Biochemist: The target is gluconokinase, with this sequence: MRSLIPALVIMGVAGCGKSSVGQALCRLNGATPIEGDAFHPPENIRKMSAGIPLTDEDRSGWLGVLCEELRRAVAAGRRPVLACSALKRSYRERLREAVPGLGFVYLELTPAVAARRVAERPGHFMPASMIDSQFATLEAPHGEPLTLVLDASRQDVPQLAAAIDAWWRRQQPEP

The starting minibinder is: MEELLERIASLMDDEDALIEAIRYLAERAGEGDPEALEIWREALQAYYRYYGDDDLWYLLFGQ

Predicted starting complex, target first:
Amino acid sequence: MRSLIPALVIMGVAGCGKSSVGQALCRLNGATPIEGDAFHPPENIRKMSAGIPLTDEDRSGWLGVLCEELRRAVAAGRRPVLACSALKRSYRERLREAVPGLGFVYLELTPAVAARRVAERPGHFMPASMIDSQFATLEAPHGEPLTLVLDASRQDVPQLAAAIDAWWRRQQPEP
Amino acid sequence: MEELLERIASLMDDEDALIEAIRYLAERAGEGDPEALEIWREALQAYYRYYGDDDLWYLLFGQ
């Protein structure tokens, strides 16, 4: 039985480094980075700009757009790497259904480390209640199929990217 | 379109100016301007590429 992963999702809470690690991975191996936040439809952008929280229904439309972007990139012969928090198991299941063999990389942090990393960025503030909310929402993906868990508190961006690349290469069919 | 992307590139070393430009574009995109949506996507991705990730969403939207 072949284990082929045509695309990855890099997931985790704020401060885990999803975009930085995804960018570094793509520079390392020629994969294509996709920033999930960039693909919200206009109605979601309107609600967020007006300070209105997004509902699960709003995120369902957004996840649908991400599924299309992943499928399109794979069909074009690319290897997309999507940065998306993907905190709920149901969101991950939706993505897996749309992209057979989709791999996930969970950049794991503790709440204290996440809070510290966000606080250390000049001019960037995230209240502790927001961080607590993300961890309360998080359904950690340990034991889920085609999922790599990495300790993002103890590895820097190049180390995490290299670990993902090595793991991903092990999942590919041999030439 | 290329001229607006060049202006975004000229802002890359001024994080606050870039964030304000992205916020302005988000408002226009939310109002249904398709050019603003396209440029917003490019600007947001450029920001993530240059500055990193994870809390820009909160800075933009307070969420």

Every structure and outcome here comes from computer prediction, with nothing measured in a lab.

What does the binder swap Y48→R do?

Structural biologist: Y48, on the binder's third helix, lies against target S19, E35 and D37 and hydrogen-bonds to D37. The variant ranks worse. Arginine makes a salt bridge to D37, but binder D54 and D55 lose hydrogen bonds to target G15 and H124. The charge pair apparently doesn't offset that disturbance.

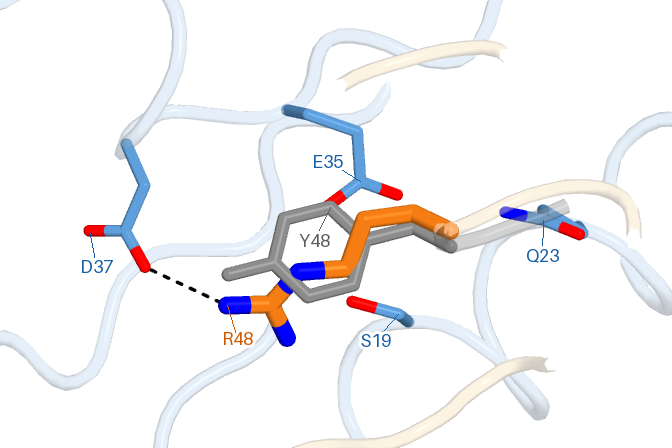
Y48→R beside target S19, E35 and D37, with the old side chain gray, the new one orange and target residues blue. These views use one predicted model apiece and draw its polar contacts as dashes; a bond that most other predictions lack is treated as absent in the text.

Biochemist: What about G52→K?

Structural biologist: This loop glycine grazes target S20. The ranking hardly moves. The lysine's backbone hydrogen-bonds to S20, but its charge sits near target R27, so benefit and repulsion may cancel.

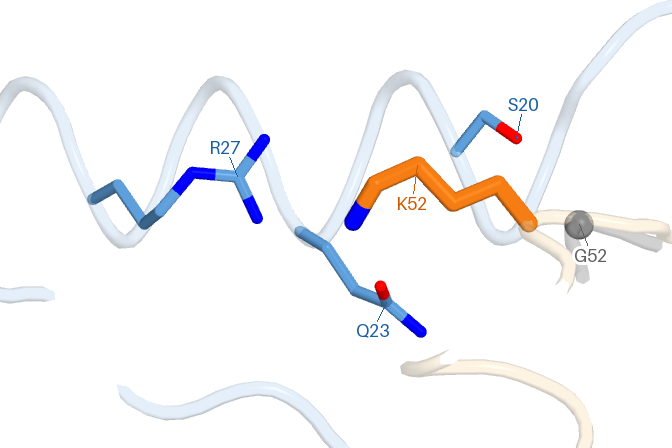
G52→K with target S20, Q23 and R27.

Biochemist: And L44→M, Y48→R and D55→M together?

Structural biologist: Binder L44, a turn from Y48, rests on target D37 and A38, while D55 pairs with target R121 and hydrogen-bonds to H124. The result is a predicted tie. M44 keeps leucine's partners, R48 forms salt bridges to target E35 and D37, and M55 meets target V118, R121 and M126. Since Y48→R alone is a loss, the other swaps probably compensate.

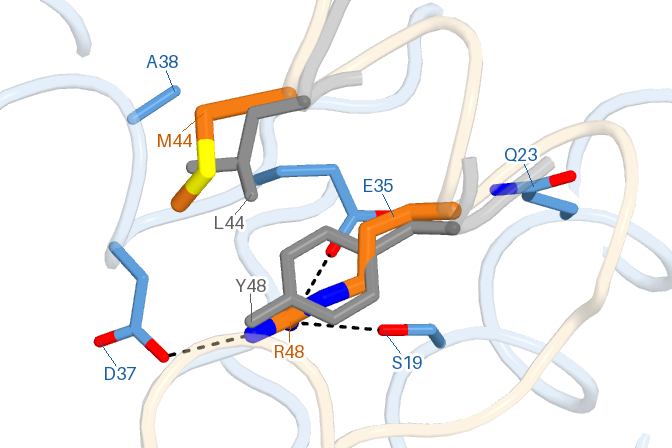
Y48→R and L44→M near target E35, D37 and A38.

Biochemist: How about E15→D, R41→M and L44→V?

Structural biologist: E15, on the binder's second helix, hydrogen-bonds to target H124. On the third, R41 bonds to the backbone of target A38, which L44 also touches. This variant ranks about level. D15 and V44 keep their predecessors' partners, and M41 trades the bond for contact with target F39, suggesting some tolerance here.

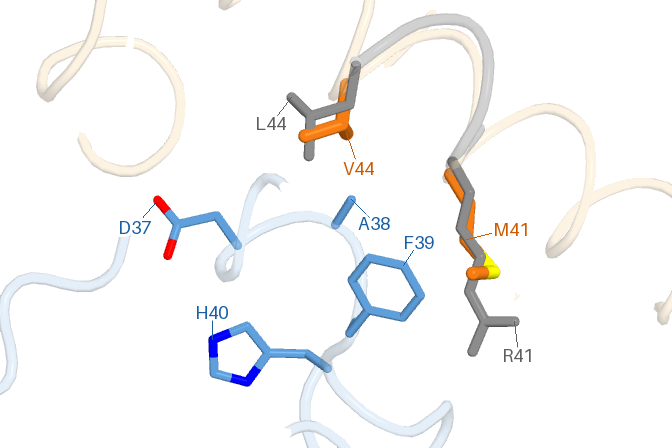
R41→M and L44→V with target D37, A38 and F39.

Biochemist: What happens with D55→N alone?

Structural biologist: That is the loop aspartate engaging target R121 and H124. The swap is a predicted gain and enters the working design. Asparagine gives up those contacts and hydrogen-bonds to the backbone of target V118, while R121 now engages binder E15 and Y47. A neutral amide may let this region settle more comfortably.

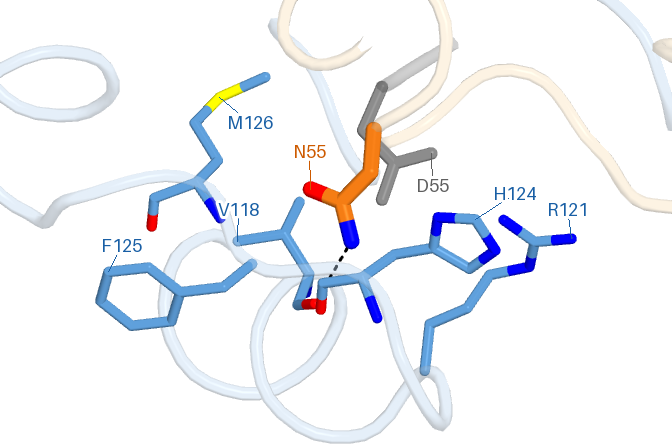
D55→N among target V118, R121 and H124.

Biochemist: From there, what does W40→Y do?

Structural biologist: W40, on the third helix, covers target A38 and I45. Predicted stability is essentially unchanged. Tyrosine keeps the I45 contact, although binder E15 and Y47 let go of target R121. Another aromatic ring seems an adequate substitute, but the working design retains tryptophan.

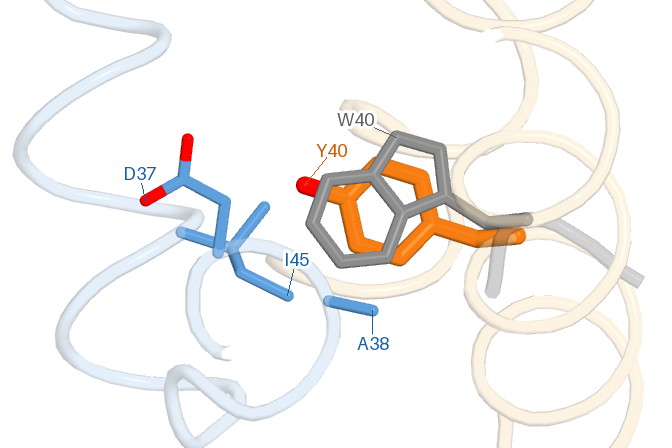
W40→Y beside target D37, A38 and I45.

Biochemist: And A29→W?

Structural biologist: A29, on the second helix, only brushes target P42 and I45. This is predicted to destabilize the complex. Tryptophan leans on P42 and bonds to the backbone of target H40, while binder R49 loses target Q23. The bulk may nudge the binder out of its preferred seat.

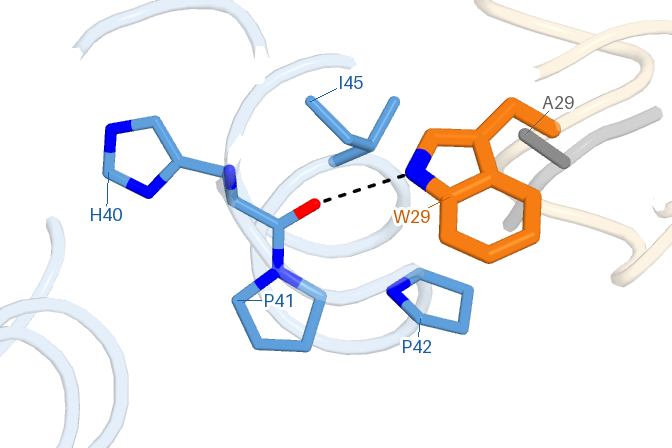
A29→W near target H40, P42 and I45.

Biochemist: What of Q45→H?

Structural biologist: Q45 reaches from the third helix to target E35. Histidine ranks worse. It keeps E35 and adds target F39, but binder L44 loses target D37, and Y47 its bond to target R121. Perhaps the rigid ring fits less easily than a flexible glutamine.

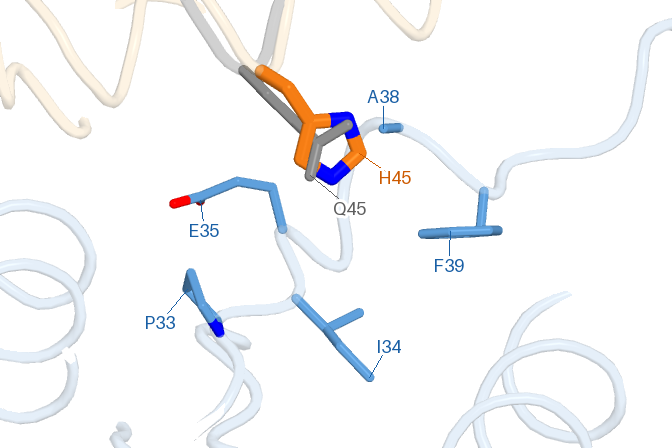
Q45→H with target E35, A38 and F39.

Biochemist: Suppose L44→E, D53→L and Y58→R come together.

Structural biologist: L44 sits on target D37 and A38, loop residue D53 has no stable partner, and Y58, on the fourth helix, lies against target M126, P127 and M130. The predicted loss is large. The binder can't be placed reliably, so new contacts are unknown. An acid beside D37 and a charge on a nonpolar patch are both plausible causes, but neither is isolated.

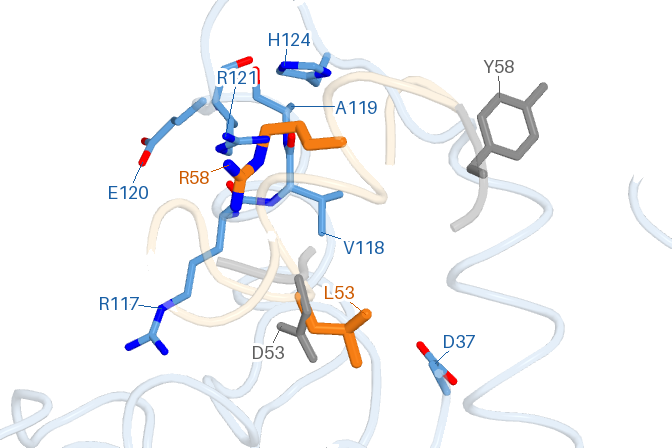
Y58→R and D53→L, laid onto the earlier design's pose, with target D37, V118, R121 and H124.

Biochemist: And E15→S, L37→E and Y48→M?

Structural biologist: E15 engages target R121 and H124, L37 skims target P42 and I45, and Y48 bonds to target D37. The variant ranks far worse. Its pose is too uncertain to read contacts from. Removing polar anchors at separate sites could be responsible, though the swaps can't be judged individually.

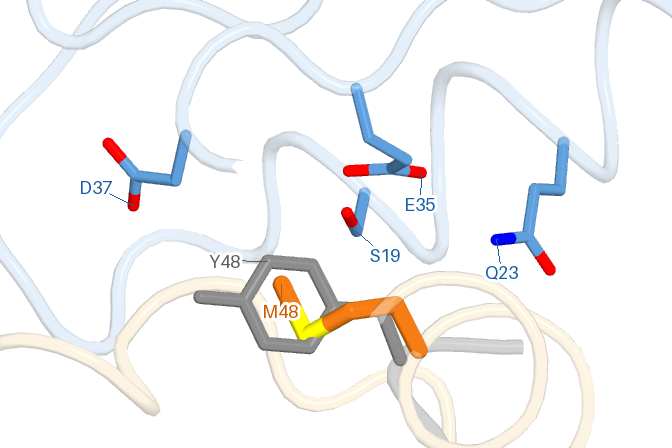
Y48→M with target S19, E35 and D37.

Biochemist: How do Y47→F, D54→E and Q63→S fare?

Structural biologist: Y47 hydrogen-bonds to target R121, and D54 to the backbone of target G15. The terminal Q63 touches target M48 and bonds to the backbone of target I52. Together the swaps give a predicted loss. F47 has no lasting contact, E54 merely rests on G15, and S63 grazes target M130. The missing hydrogen bonds may matter collectively.

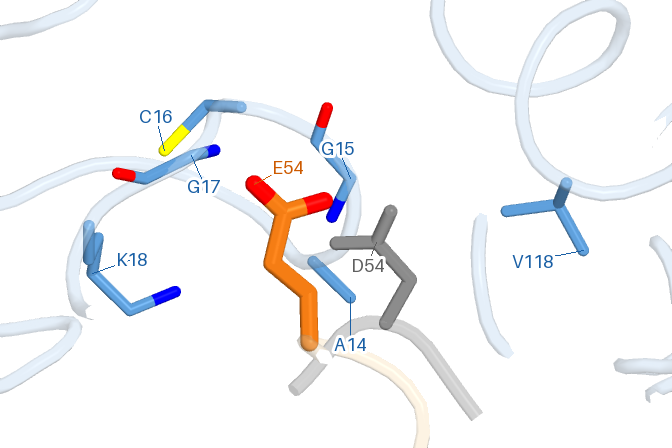
D54→E beside target A14, G15 and K18.

Biochemist: What about A29→I?

Structural biologist: The alanine, again, lightly touches target P42 and I45. Isoleucine ranks worse. It sits more fully against both and makes a backbone hydrogen bond to target R46, while binder Y47 loses its bond to target R121. As with tryptophan, added contact doesn't help, suggesting that this spot suits a small residue.

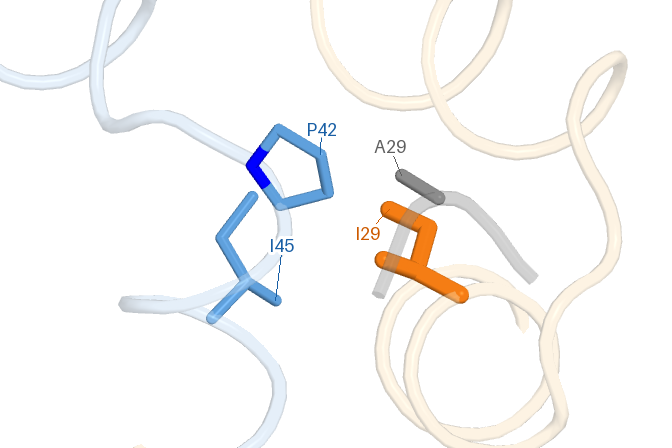
A29→I against target P42 and I45.

Biochemist: And E27→Q?

Structural biologist: E27, on the second helix, scarcely reaches target S49. There is no appreciable predicted change. Glutamine makes the same glancing contact, so the charge probably matters little at this edge.

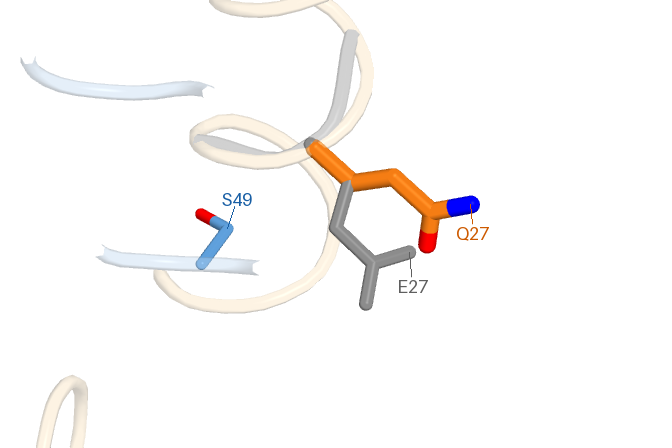
E27→Q near target S49.

Biochemist: What do R49→A, D53→N and W57→E do?

Structural biologist: R49 touches target Q23, D53 lacks a steady partner, and W57, on the fourth helix, lies across target D37, H40 and M48. The combination is predicted to stabilize the complex, and all three join D55→N in the working design. E57 keeps M48 and forms a salt bridge with target R59. A49 fits against target S19 and Q23, and N53 brushes target H124, F125 and M126. Binder L56 now meets target D37 and M48, and binder L60 also reaches M48. The new charge pair and leucine packing could explain the gain, but no swap earns the credit alone.

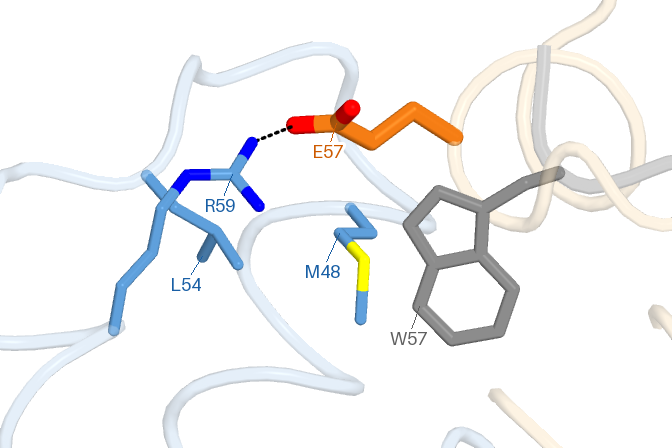
W57→E with target M48, L54 and R59, the old binder laid onto the new pose.

Biochemist: On that background, what about W40→V?

Structural biologist: The tryptophan still spans target A38 and I45. Valine brings a large predicted loss. It makes no consistent contact, and binder L44 slips off target D37. Given that tyrosine is tolerated in the earlier background, this position likely needs a side chain big enough to reach I45.

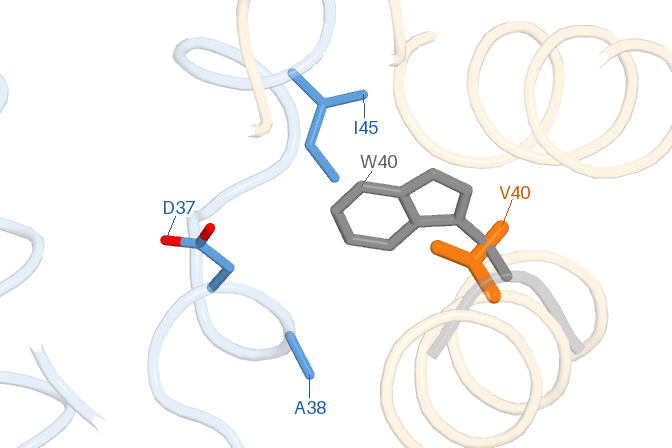
W40→V with target D37, A38 and I45.

Biochemist: And E15→W, Y48→A and F61→L?

Structural biologist: E15 pairs with target R121 and touches H124, Y48 holds target E35 and D37, and F61, on the fourth helix, covers target A50 and G51. This ranks worse than the working design. W15 meets target G123 instead, A48 keeps only E35, and L61 only G51. Binder N53 picks up bonds to E35 and D37, but D54 loses its salt bridge to target K18. The lost polar pairings may outweigh the new ones.

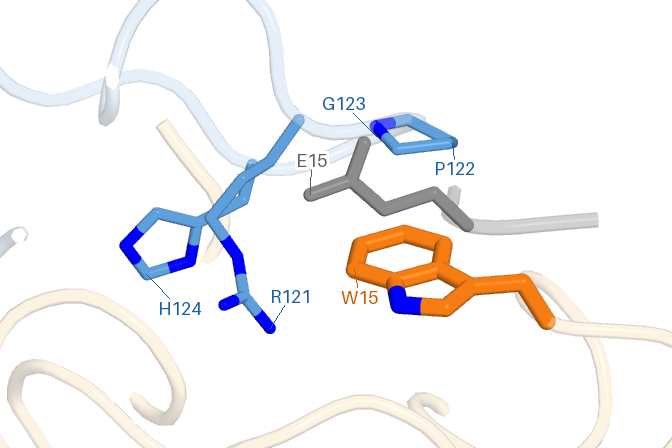
E15→W beside target R121, G123 and H124.

Biochemist: How about G30→V, Y48→L and G62→H?

Structural biologist: G30, on the second helix, skims target P42, I45 and R46. Y48 bonds to target D37, and loop residue G62 has no regular partner. The set is predicted to destabilize the complex. V30 presses on I45 and R46, H62 stays unengaged, and L48 keeps target E35 but loses D37. Leucine's lack of a hydroxyl is one possible cause, and added bulk at binder position 30 another.

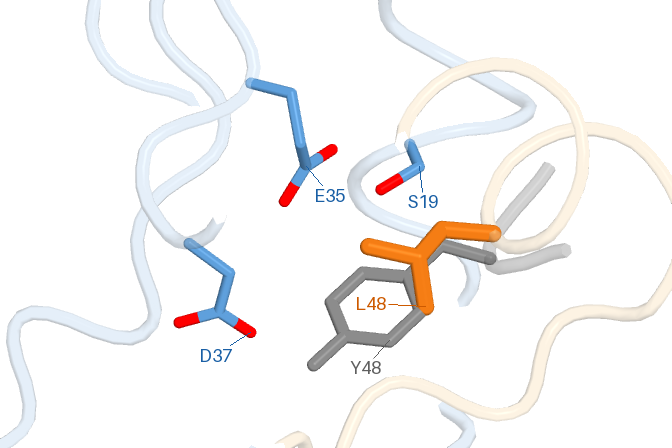
Y48→L near target S19, E35 and D37.

Biochemist: What does A29→W do in the present working design?

Structural biologist: Alanine still just grazes target P42 and I45. Once more, the swap is a predicted loss. Tryptophan again rests on P42 and bonds to the backbone of target H40, and binder L60 gains target I45. These contacts don't explain the drop.

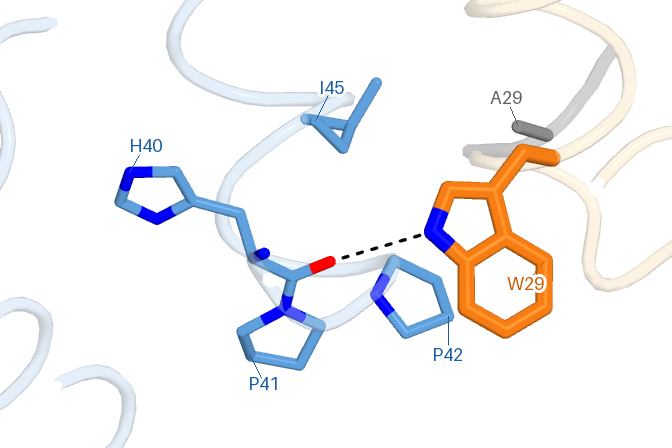
A29→W with target H40, P42 and I45.

Biochemist: Which design comes out best overall?

Structural biologist: The one carrying R49→A, D53→N, D55→N and W57→E. It ranks far better than the start, and its interface is confidently predicted. Its sequence is: MEELLERIASLMDDEDALIEAIRYLAERAGEGDPEALEIWREALQAYYAYYGNDNLEYLLFGQ

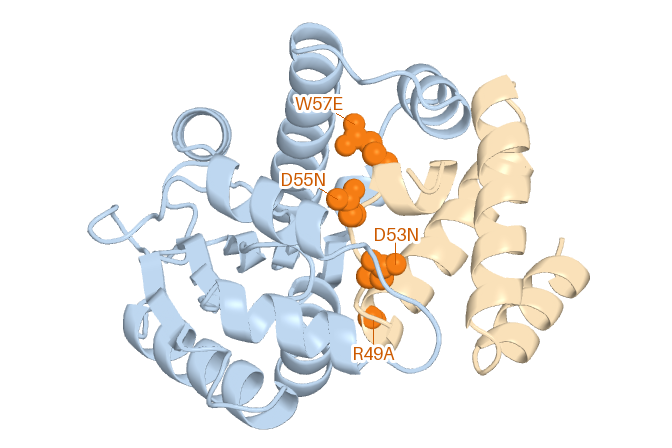
The whole final complex, with the target pale blue, the binder pale orange and side chains that differ from the start as orange spheres.

Biochemist: So what does this target want from a binder?

Structural biologist: The predictions favor a third helix with a large aromatic at position 40 reaching target I45, leucine or a similar nonpolar residue at 44 over target D37 and A38, and tyrosine at 48 bonding to D37. Glutamine is preferred to histidine at 45.

In the binder's following loop, they favor asparagine over aspartate at 55, with D54 retained beside target G15 and K18. Binder E15 supplies an acid for target R121. On the fourth helix, L56 and L60 lie against target M48, and Y58 covers the nonpolar patch around target M126. Binder E57, facing target R59, is favored as a set with A49 and N53.

They argue against shrinking binder position 40 to valine or enlarging A29. Replacing Y48 never yields a predicted gain, and charges at 44 and 58 look risky, though that evidence comes from a combined variant.